Client: The target is the TRUD domain of tRNA pseudouridine synthase D from Aliivibrio fischeri: GVPNYFGSQRFGHEGNNVNEARRWGRDNVRTRDNSKRSFYLSAARSWIFNHIVSQRITEGYFSQPVDGDILLDRNDRIVNENVTSEESIQKIQNGELSITAALAGDNQLPTTGTALTLEQPHLDAEPDLMALIRGNRMRHERRAIEL

The starting design is a 69-residue minibinder: PLTAEELEERFDDLMVEMVQFYERTGEDKPAMAAMKEYDELMDGGEPTPEQIAEMLAKMEALLAWIRSQ

The two are predicted to dock like this:
């Protein structure tokens, strides 16, 4: 399968939407331009997600589950036990389970162990984006990394 | 009857759902229409209790539709 990246249009010309999202988070921008607010929230969450996916690809974990991963079944139900078992690996290969990455929210990441080490640094690297996300009370979500 | 402040809190909750829907589907038209209608109401001064109730009903209908997708 292919990486489930958000497309570049979400980030604007030369990443301008992400830079604006950082400024809104840093400056605690409050405006009734709800279209911009929703778009910048989406840009912020998408940017961090794409970086997590890229790290997993680079380190060889695109199709390999790791300790502490959160998987989704075909009904989008969370599977978080025995995620590195041979059974789980076969289910990932045949599309019954999906490896996920975070769409960041104001609550703590639910991943642990190795999976957390693949995700948390990307949130930590974006304090302004996280300020925007938390200030708007966005909730964490899992998104499949493979289409 | 809800106050304008309570309507704003409900809209903020809907905003979370609308962003998540856009992320899931790539479709932004329902969210953009709802945001435009809300912004026009709130820019028109203090909404009446009837205006608040009508907007809330529209927001709840949109939320139900989003959750059914």
């Amino acid at each position: 399968g292919v990486p489930n990246y958000f497309g570049s249009q979400r980030f604007g010309h030369e990443g301008n939407n992400v830079n604006e999202a950082r400024r809104w988070g840093r400056d605690n921008v409050r405006t009734r331009d709800n279209s911009k607010r929703s778009f910048y929230l989406s840009a912020a969450r998408s940017w961090i997600f794409n970086h997590i996916v890229s790290q997993r690809i680079t380190e060889g974990y695109f199709s390999q589950p790791v300790d502490g991963d959160i998987l989704l079944d075909r009904n989008d139900r969370i599977v978080n036990e025995n995620v590195t078992s041979e059974e789980s690996i076969q289910k990932i290969q045949n599309g019954e389970l999906s490896i996920t990455a975070a769409l960041a929210g104001d609550n703590q990441l639910p991943t642990t162990g190795t999976a957390l080490t693949l995700e948390q640094p990307h949130l930590d690297a974006e304090p302004d984006l996280m300020a925007l996300i938390r200030g708007n009370r966005m909730r964490h979500e899992r998104r499949a990394i493979e289409l | 009857p809800l106050t304008a402040e309570e309507l704003e809190e409900r809209f903020d909750d809907l905003m979370v759902e609308m962003v998540q829907f856009y992320e899931r589907t790539g479709e932004d038209k329902p969210a953009m229409a709802a945001m435009k209608e809300y912004d026009e109401l709130m820019d028109g001064g203090e909404p009446t209790p009837e205006q608040i109730a009508e907007m809330l009903a529209k927001m709840e209908a949109l939320l139900a539709w989003i959750r059914s997708q």

Where does it sit?

Consultant: Its first two helices lie against a largely helical, arginine-rich site. The site includes the target's R10, the stretch from R32 to S46, and M138 through R143. All structures and binding changes here are computed predictions, not measurements. Every mutation is in the binder, and each mutant is compared with the best design so far, the template.

Client: V16 in helix 1 rests against target M138, and M32 in helix 2 against target S35. How does V16->I with M32->E alter recognition?

Consultant: Predicted recognition worsens. I16 still meets M138, but E32 only grazes S35. The salt bridge to target R32 passes from binder E8 to D43. Weaker packing at position 32 may contribute, though the two mutations cannot be separated.

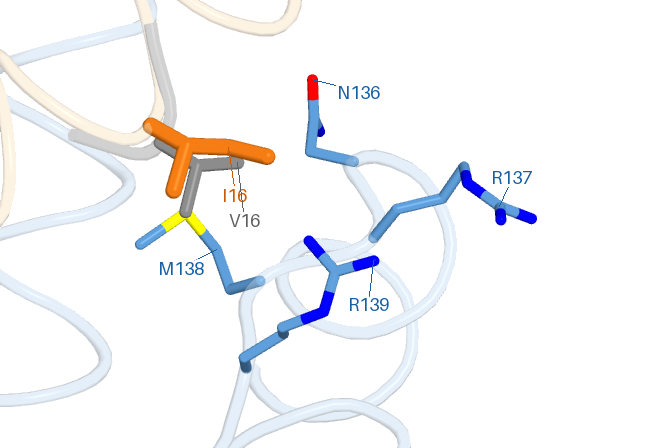
V16->I near target M138, with the old side chain gray, the new one orange and target residues blue. The close-ups each come from a single predicted structure, whose polar contacts are dashed; the text counts only contacts that most of the models share.

Client: E23 in helix 1 forms a salt bridge with target R45 and touches F6 and L103. Categorise E23->H with M32->S, which shortens the side chain facing target S35.

Consultant: Strongly affinity-reducing in the prediction. The mutant has no reliable placement on the target. Removing an acid beside R45 is a plausible cause, but M32->S may share the blame.

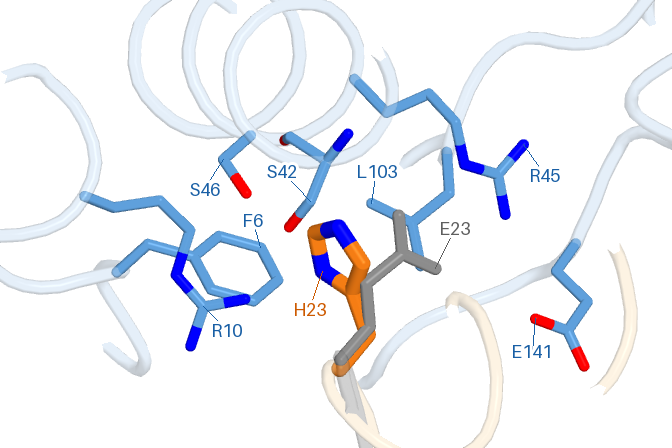
E23->H overlaid on the template's pose, near target R10, S42 and R45.

Client: Is E23->Q with D39->N favourable? E23 pairs with target R45, and D39 in helix 2 hydrogen-bonds to target N34.

Consultant: No, it is predicted to be very unfavourable, and no dependable pose emerges. Both amides keep roughly the shape of the acids they replace, which suggests that charge matters at one or both positions.

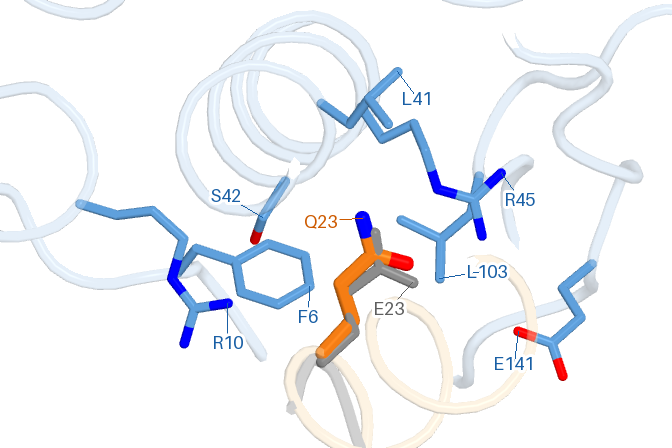
E23->Q overlaid on the template's pose, near target F6, R10 and R45.

Client: Q20 in helix 1 lies against target E141, while Y38 in helix 2 brushes target R32 and N34. Is the binder improved by Q20->R with Y38->H?

Consultant: It appears not; predicted binding worsens sharply, leaving the pose uncertain. Arginine could pair with E141, but it also brings positive charge toward target R45 and R139, which may repel it.

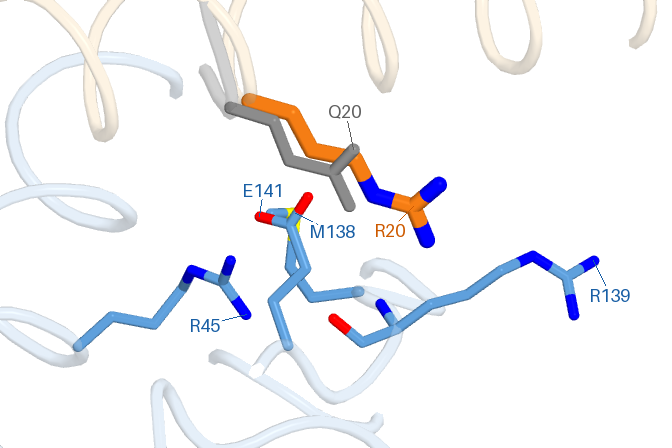
Q20->R overlaid on the template's pose, near target R45, R139 and E141.

Client: M15 in helix 1 contacts target N34 and S38, and M32 contacts target S35. What does M15->F with M32->Q do to recognition?

Consultant: Predicted recognition improves, and this mutant becomes the template. F15 keeps both contacts and also reaches target R37 and L41. Q32 hydrogen-bonds to target S35 and S38 and touches F39. Binder D12 loses its salt bridge to R37, and V19 loses some packing. The broad ring and the amide facing two serines both look useful, but neither can be credited separately.

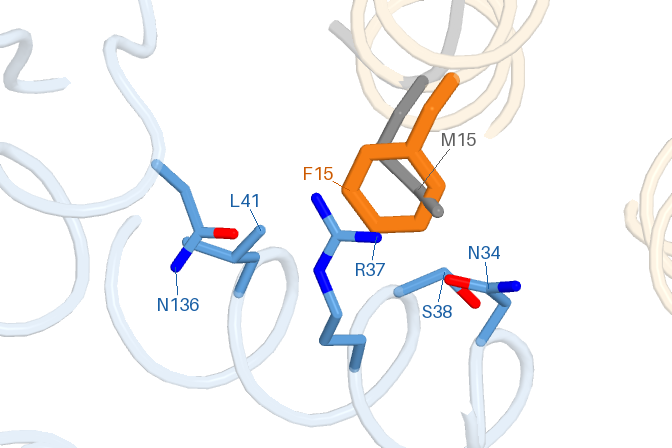
M15->F among target N34, R37, S38 and L41.

Client: Binder Y38 now only skims target N34. How would you categorise Y38->H alone?

Consultant: Roughly affinity-neutral in the prediction, so the template stays. H38 is just as peripheral. That points to Q20->R as the likelier problem in the earlier pair, although the template has since changed.

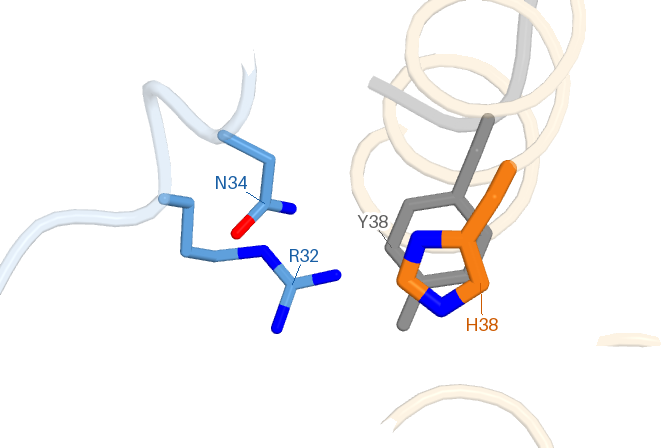
Y38->H near target R32 and N34.

Client: Q20 touches target E141, and G26, in the loop after helix 1, has little contact with target R10. Is Q20->N with G26->D a favourable change?

Consultant: It is predicted to be about neutral and is not carried forward. N20 hydrogen-bonds to target R45 and E141, and D26 forms a salt bridge with R10. Meanwhile, binder E23 leaves R45 for R10 and S42. The gains and losses may simply cancel.

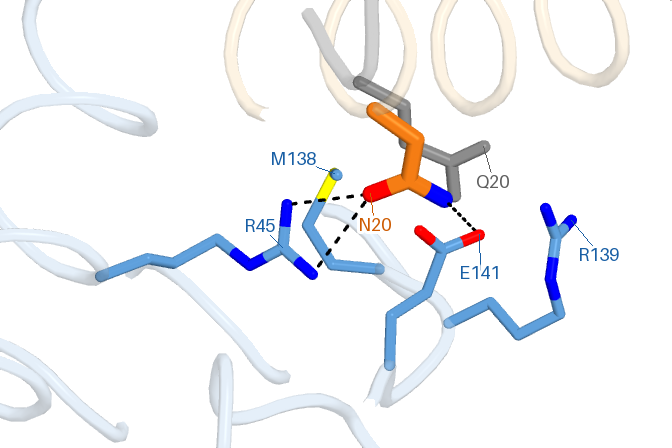
Q20->N near target R45 and E141.

Client: M35 in helix 2 sits against target N34 and S38. Does M35->R improve the binder when combined with Q20->Y, beside target E141?

Consultant: It appears not; modelled binding is much worse. Y20 contacts target R45, M138 and R139, and R35 shifts to target S35 and F39, each making a hydrogen bond to the target backbone. However, binder F15 loses L41, V16 loses M138, and Q32 loses its bond to S35. The larger side chains may disturb their neighbours' fit.

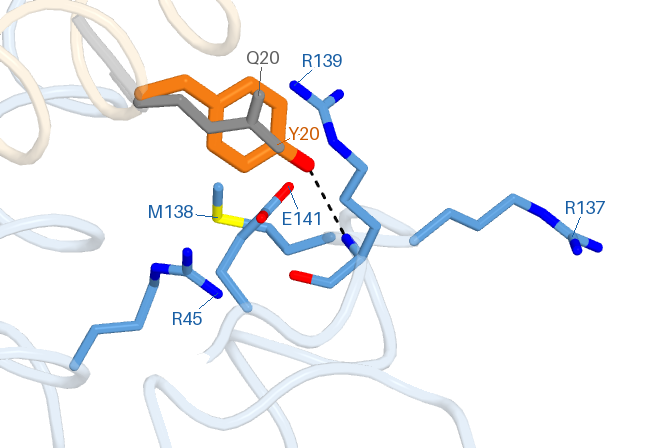
Q20->Y near target R45, M138 and R139.

Client: Y22 in helix 1 hydrogen-bonds to target R10 and nestles against R10, F39 and S42. How does Y22->F affect recognition?

Consultant: Predicted recognition worsens. F22 touches the same residues but loses the hydrogen bond. Since only a hydroxyl is removed, that bond probably matters.

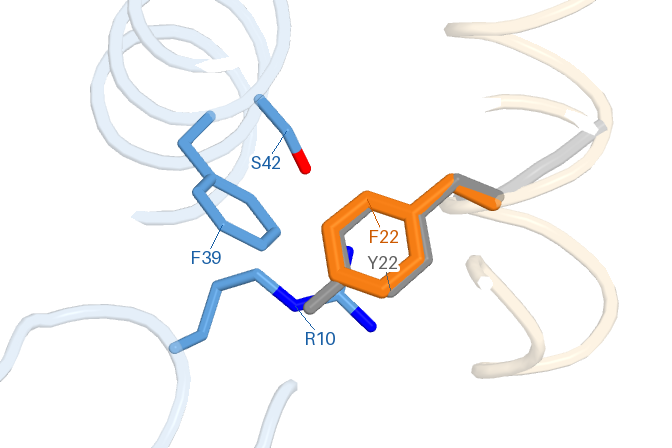
Y22->F beside target R10, F39 and S42.

Client: E23 still pairs with target R45, touches F6 and lies near the like-charged E141. Which category does E23->H fall into by itself?

Consultant: Strongly affinity-reducing, as computed. H23 hydrogen-bonds to target S42 and R45 and touches L103, but the salt bridge is gone, and binder Y22 loses contact with F39. Hydrogen bonds apparently cannot replace the negative charge here.

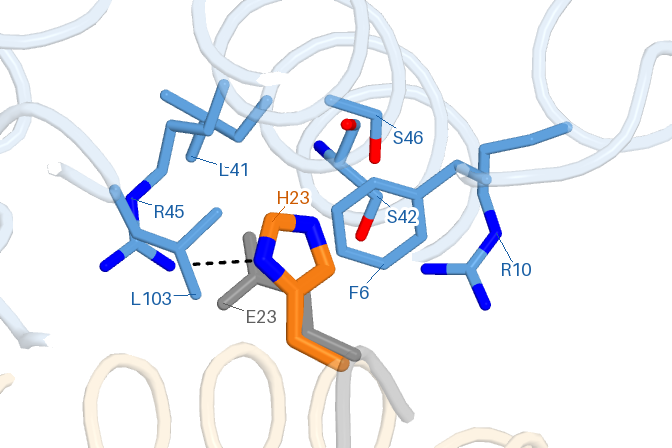
E23->H near target S42, R45 and L103.

Client: V19 in helix 1 fits against target S38 and M138. Is V19->A favourable?

Consultant: No, the prediction is very unfavourable, with no trustworthy binding position. Alanine suits a helix, but its single methyl probably leaves a gap in the middle of the interface.

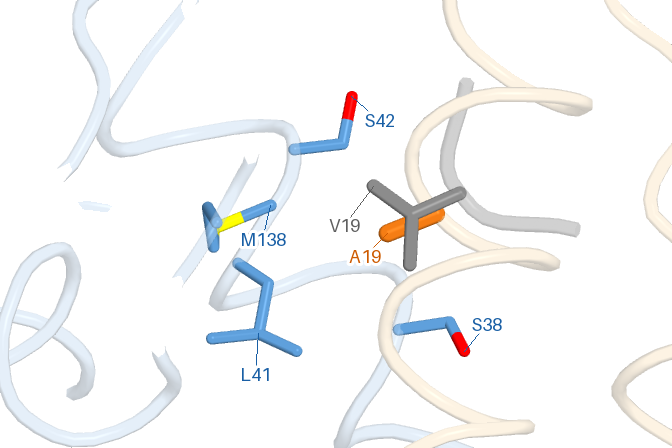
V19->A among target S38, L41, S42 and M138.

Client: In helix 2, D28 touches target F39, and Q32 hydrogen-bonds to target S35 and S38. Is the binder better with D28->P and Q32->D?

Consultant: It appears not; expected binding drops steeply. P28 makes no lasting contact, and D32 bonds only to S35. Binder M35 and D39 also lose packing. Aspartate may be too short to span both serines, and proline may alter how the helix sits.

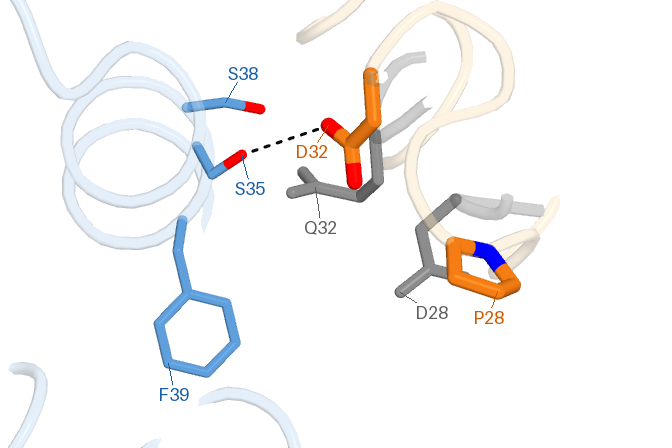
Q32->D and D28->P near target S35, S38 and F39.

Client: How does E23->D change recognition? It shortens the acid that pairs with target R45 and sits close to E141.

Consultant: Predicted recognition improves, giving a new template. D23 forms salt bridges with both target R10 and R45, hydrogen-bonds to S42, and keeps a backbone hydrogen bond with R143. It gives up F6 but is no longer close to E141. The shorter side chain seems to place the charge better, between the arginines and away from the target's acid.

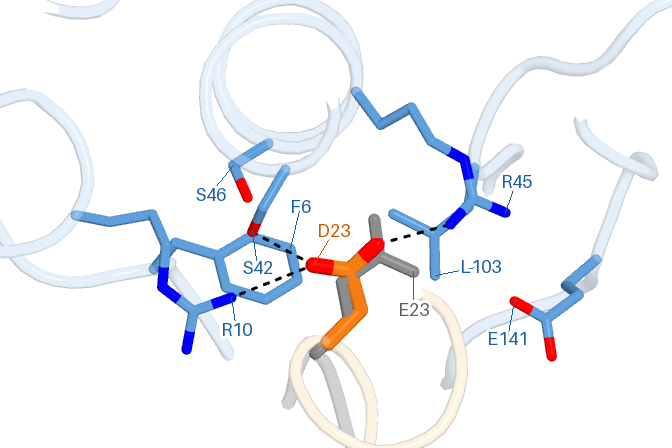
E23->D near target R10, S42, R45 and E141.

Client: F15 covers target N34, R37, S38 and L41, while Q20 meets target E141. Categorise F15->E with Q20->D.

Consultant: Predicted to be strongly affinity-reducing, with no credible pose. E15 gives up a broad nonpolar surface, and D20 puts an acid near E141. Either could explain the loss, so a target rich in arginine need not welcome acids everywhere.

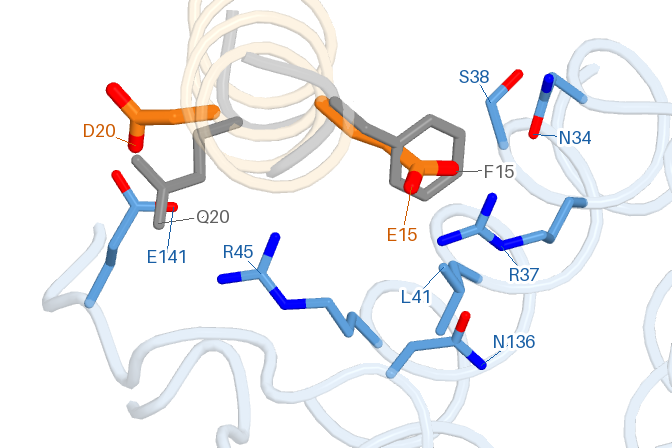
F15->E and Q20->D overlaid on the template's pose, near target R37, L41, R45 and E141.

Client: Y22 hydrogen-bonds to target R10, and D39 to target N34, including its backbone. Is Y22->H with D39->N favourable?

Consultant: No, it is very unfavourable in the prediction. Both new residues make only glancing contacts, and binder Q32 loses its bonds to target S35 and S38. Both helices seem to loosen their grip, though each mutation's share is unclear.

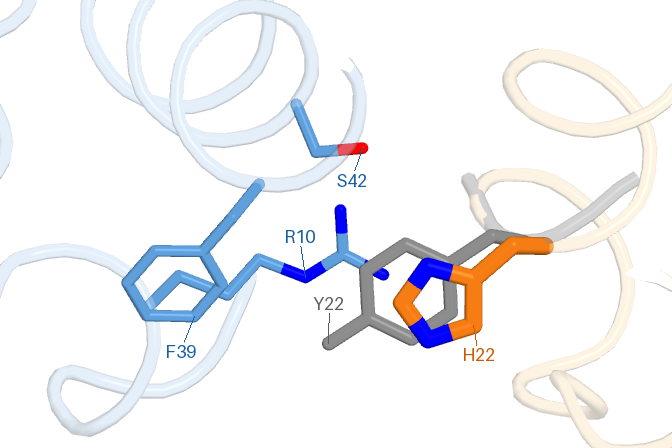
Y22->H near target R10, F39 and S42.

Client: Does V19->I with D39->G improve the binder? V19 meets target S38 and M138, and D39 holds target N34.

Consultant: It appears not; predicted binding is far worse, and the placement is unresolved. Glycine removes the side chain that bonds to N34 and tends to destabilise helices. Isoleucine might crowd its site, but this pair cannot establish that.

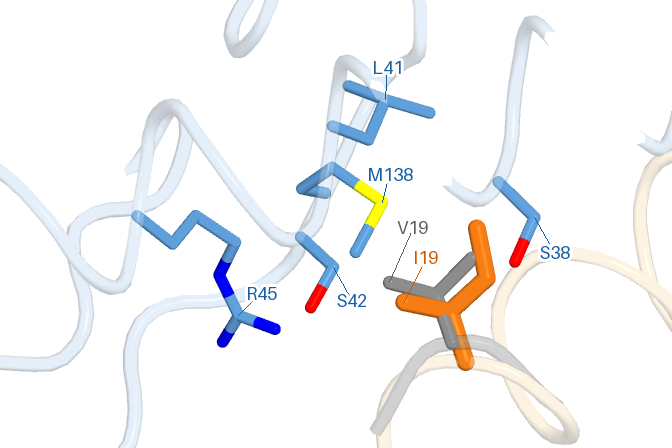
V19->I overlaid on the template's pose, near target S38, L41 and M138.

Client: Q20 lies against target E141, and Q32 bonds to target S35 and S38. What happens to recognition with Q20->R and Q32->F?

Consultant: Predicted recognition worsens greatly, even though R20 forms a salt bridge with E141. F32 touches target S35 and F39 but cannot hydrogen-bond to the serines. Binder Y22 also loses its bond to R10, E17 its salt bridge to R139, and F15 its contact with N34. One new ion pair apparently cannot offset these losses.

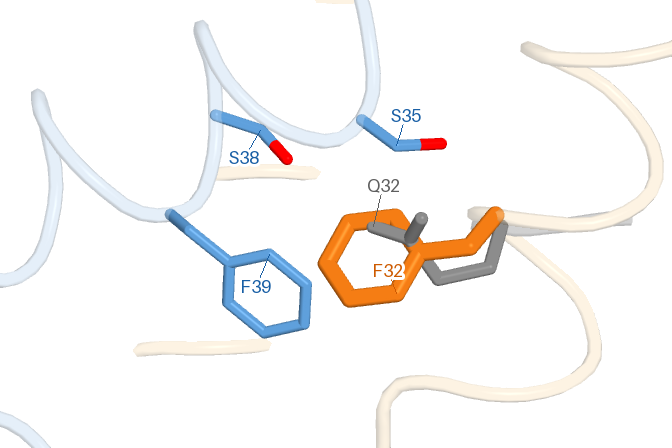
Q32->F near target S35, S38 and F39.

Client: D12 in helix 1 hardly reaches target R37, and L63 in helix 3 has no stable target contact. How would you categorise D12->E with L63->E?

Consultant: Affinity-enhancing in the prediction, so this becomes the template. E12 forms a salt bridge with R37, while binder E17 loses its bridge to R139. E63 remains off the interface. The longer reach of E12 is a plausible explanation, but E63 could contribute through overall charge or an effect on the fold.

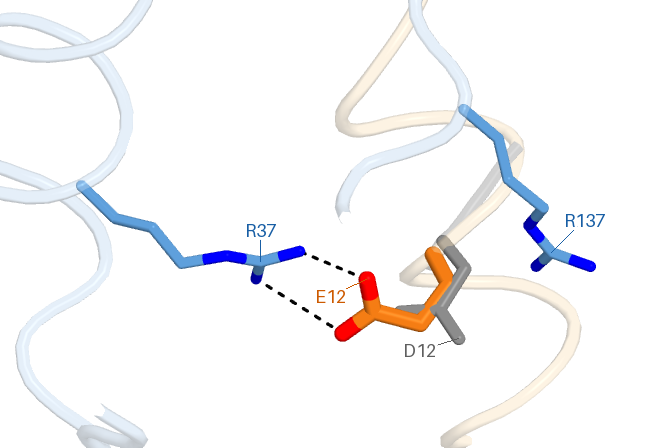
D12->E near target R37 and R137.

Client: Which design is best overall?

Consultant: That last mutant, which is predicted to bind far better than the starting design and has a confidently modelled interface. It carries D12->E, M15->F, E23->D, M32->Q and L63->E: PLTAEELEERFEDLFVEMVQFYDRTGEDKPAQAAMKEYDELMDGGEPTPEQIAEMLAKMEALEAWIRSQ

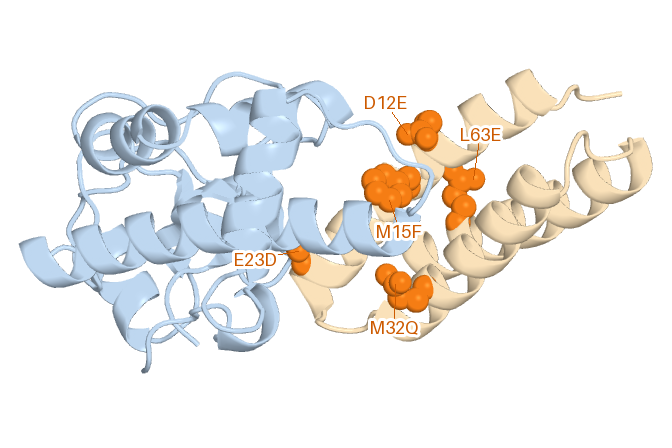
The final complex, with the target pale blue, the binder pale orange and side chains that differ from the start as orange spheres.

Client: What does this target want from a binder?

Consultant: The predictions favor a well-packed centre flanked by precisely placed polar groups. Single mutations give the clearest evidence, all in helix 1. Binder position 23 wants an acid, preferably aspartate, between target R10 and R45. Position 22 prefers tyrosine, whose hydroxyl reaches R10. Position 19 needs more bulk than alanine, and valine serves against target S38, L41 and M138.

Paired mutations give more tentative support to phenylalanine at binder position 15, glutamine at 32 facing the target's serines, and glutamate at 12 reaching R37. They also favor keeping binder M35 and D39 against target N34, and a neutral amide at position 20. Binder position 38 tolerates histidine.

The predictions argue against neutralising position 23, shrinking 19 or removing the hydroxyl at 22. Bulky or charged replacements at 20, and replacements for Q32 or D39, also look risky, though they appear only in pairs. A new salt bridge is no guarantee of better predicted binding when existing contacts are lost along the way.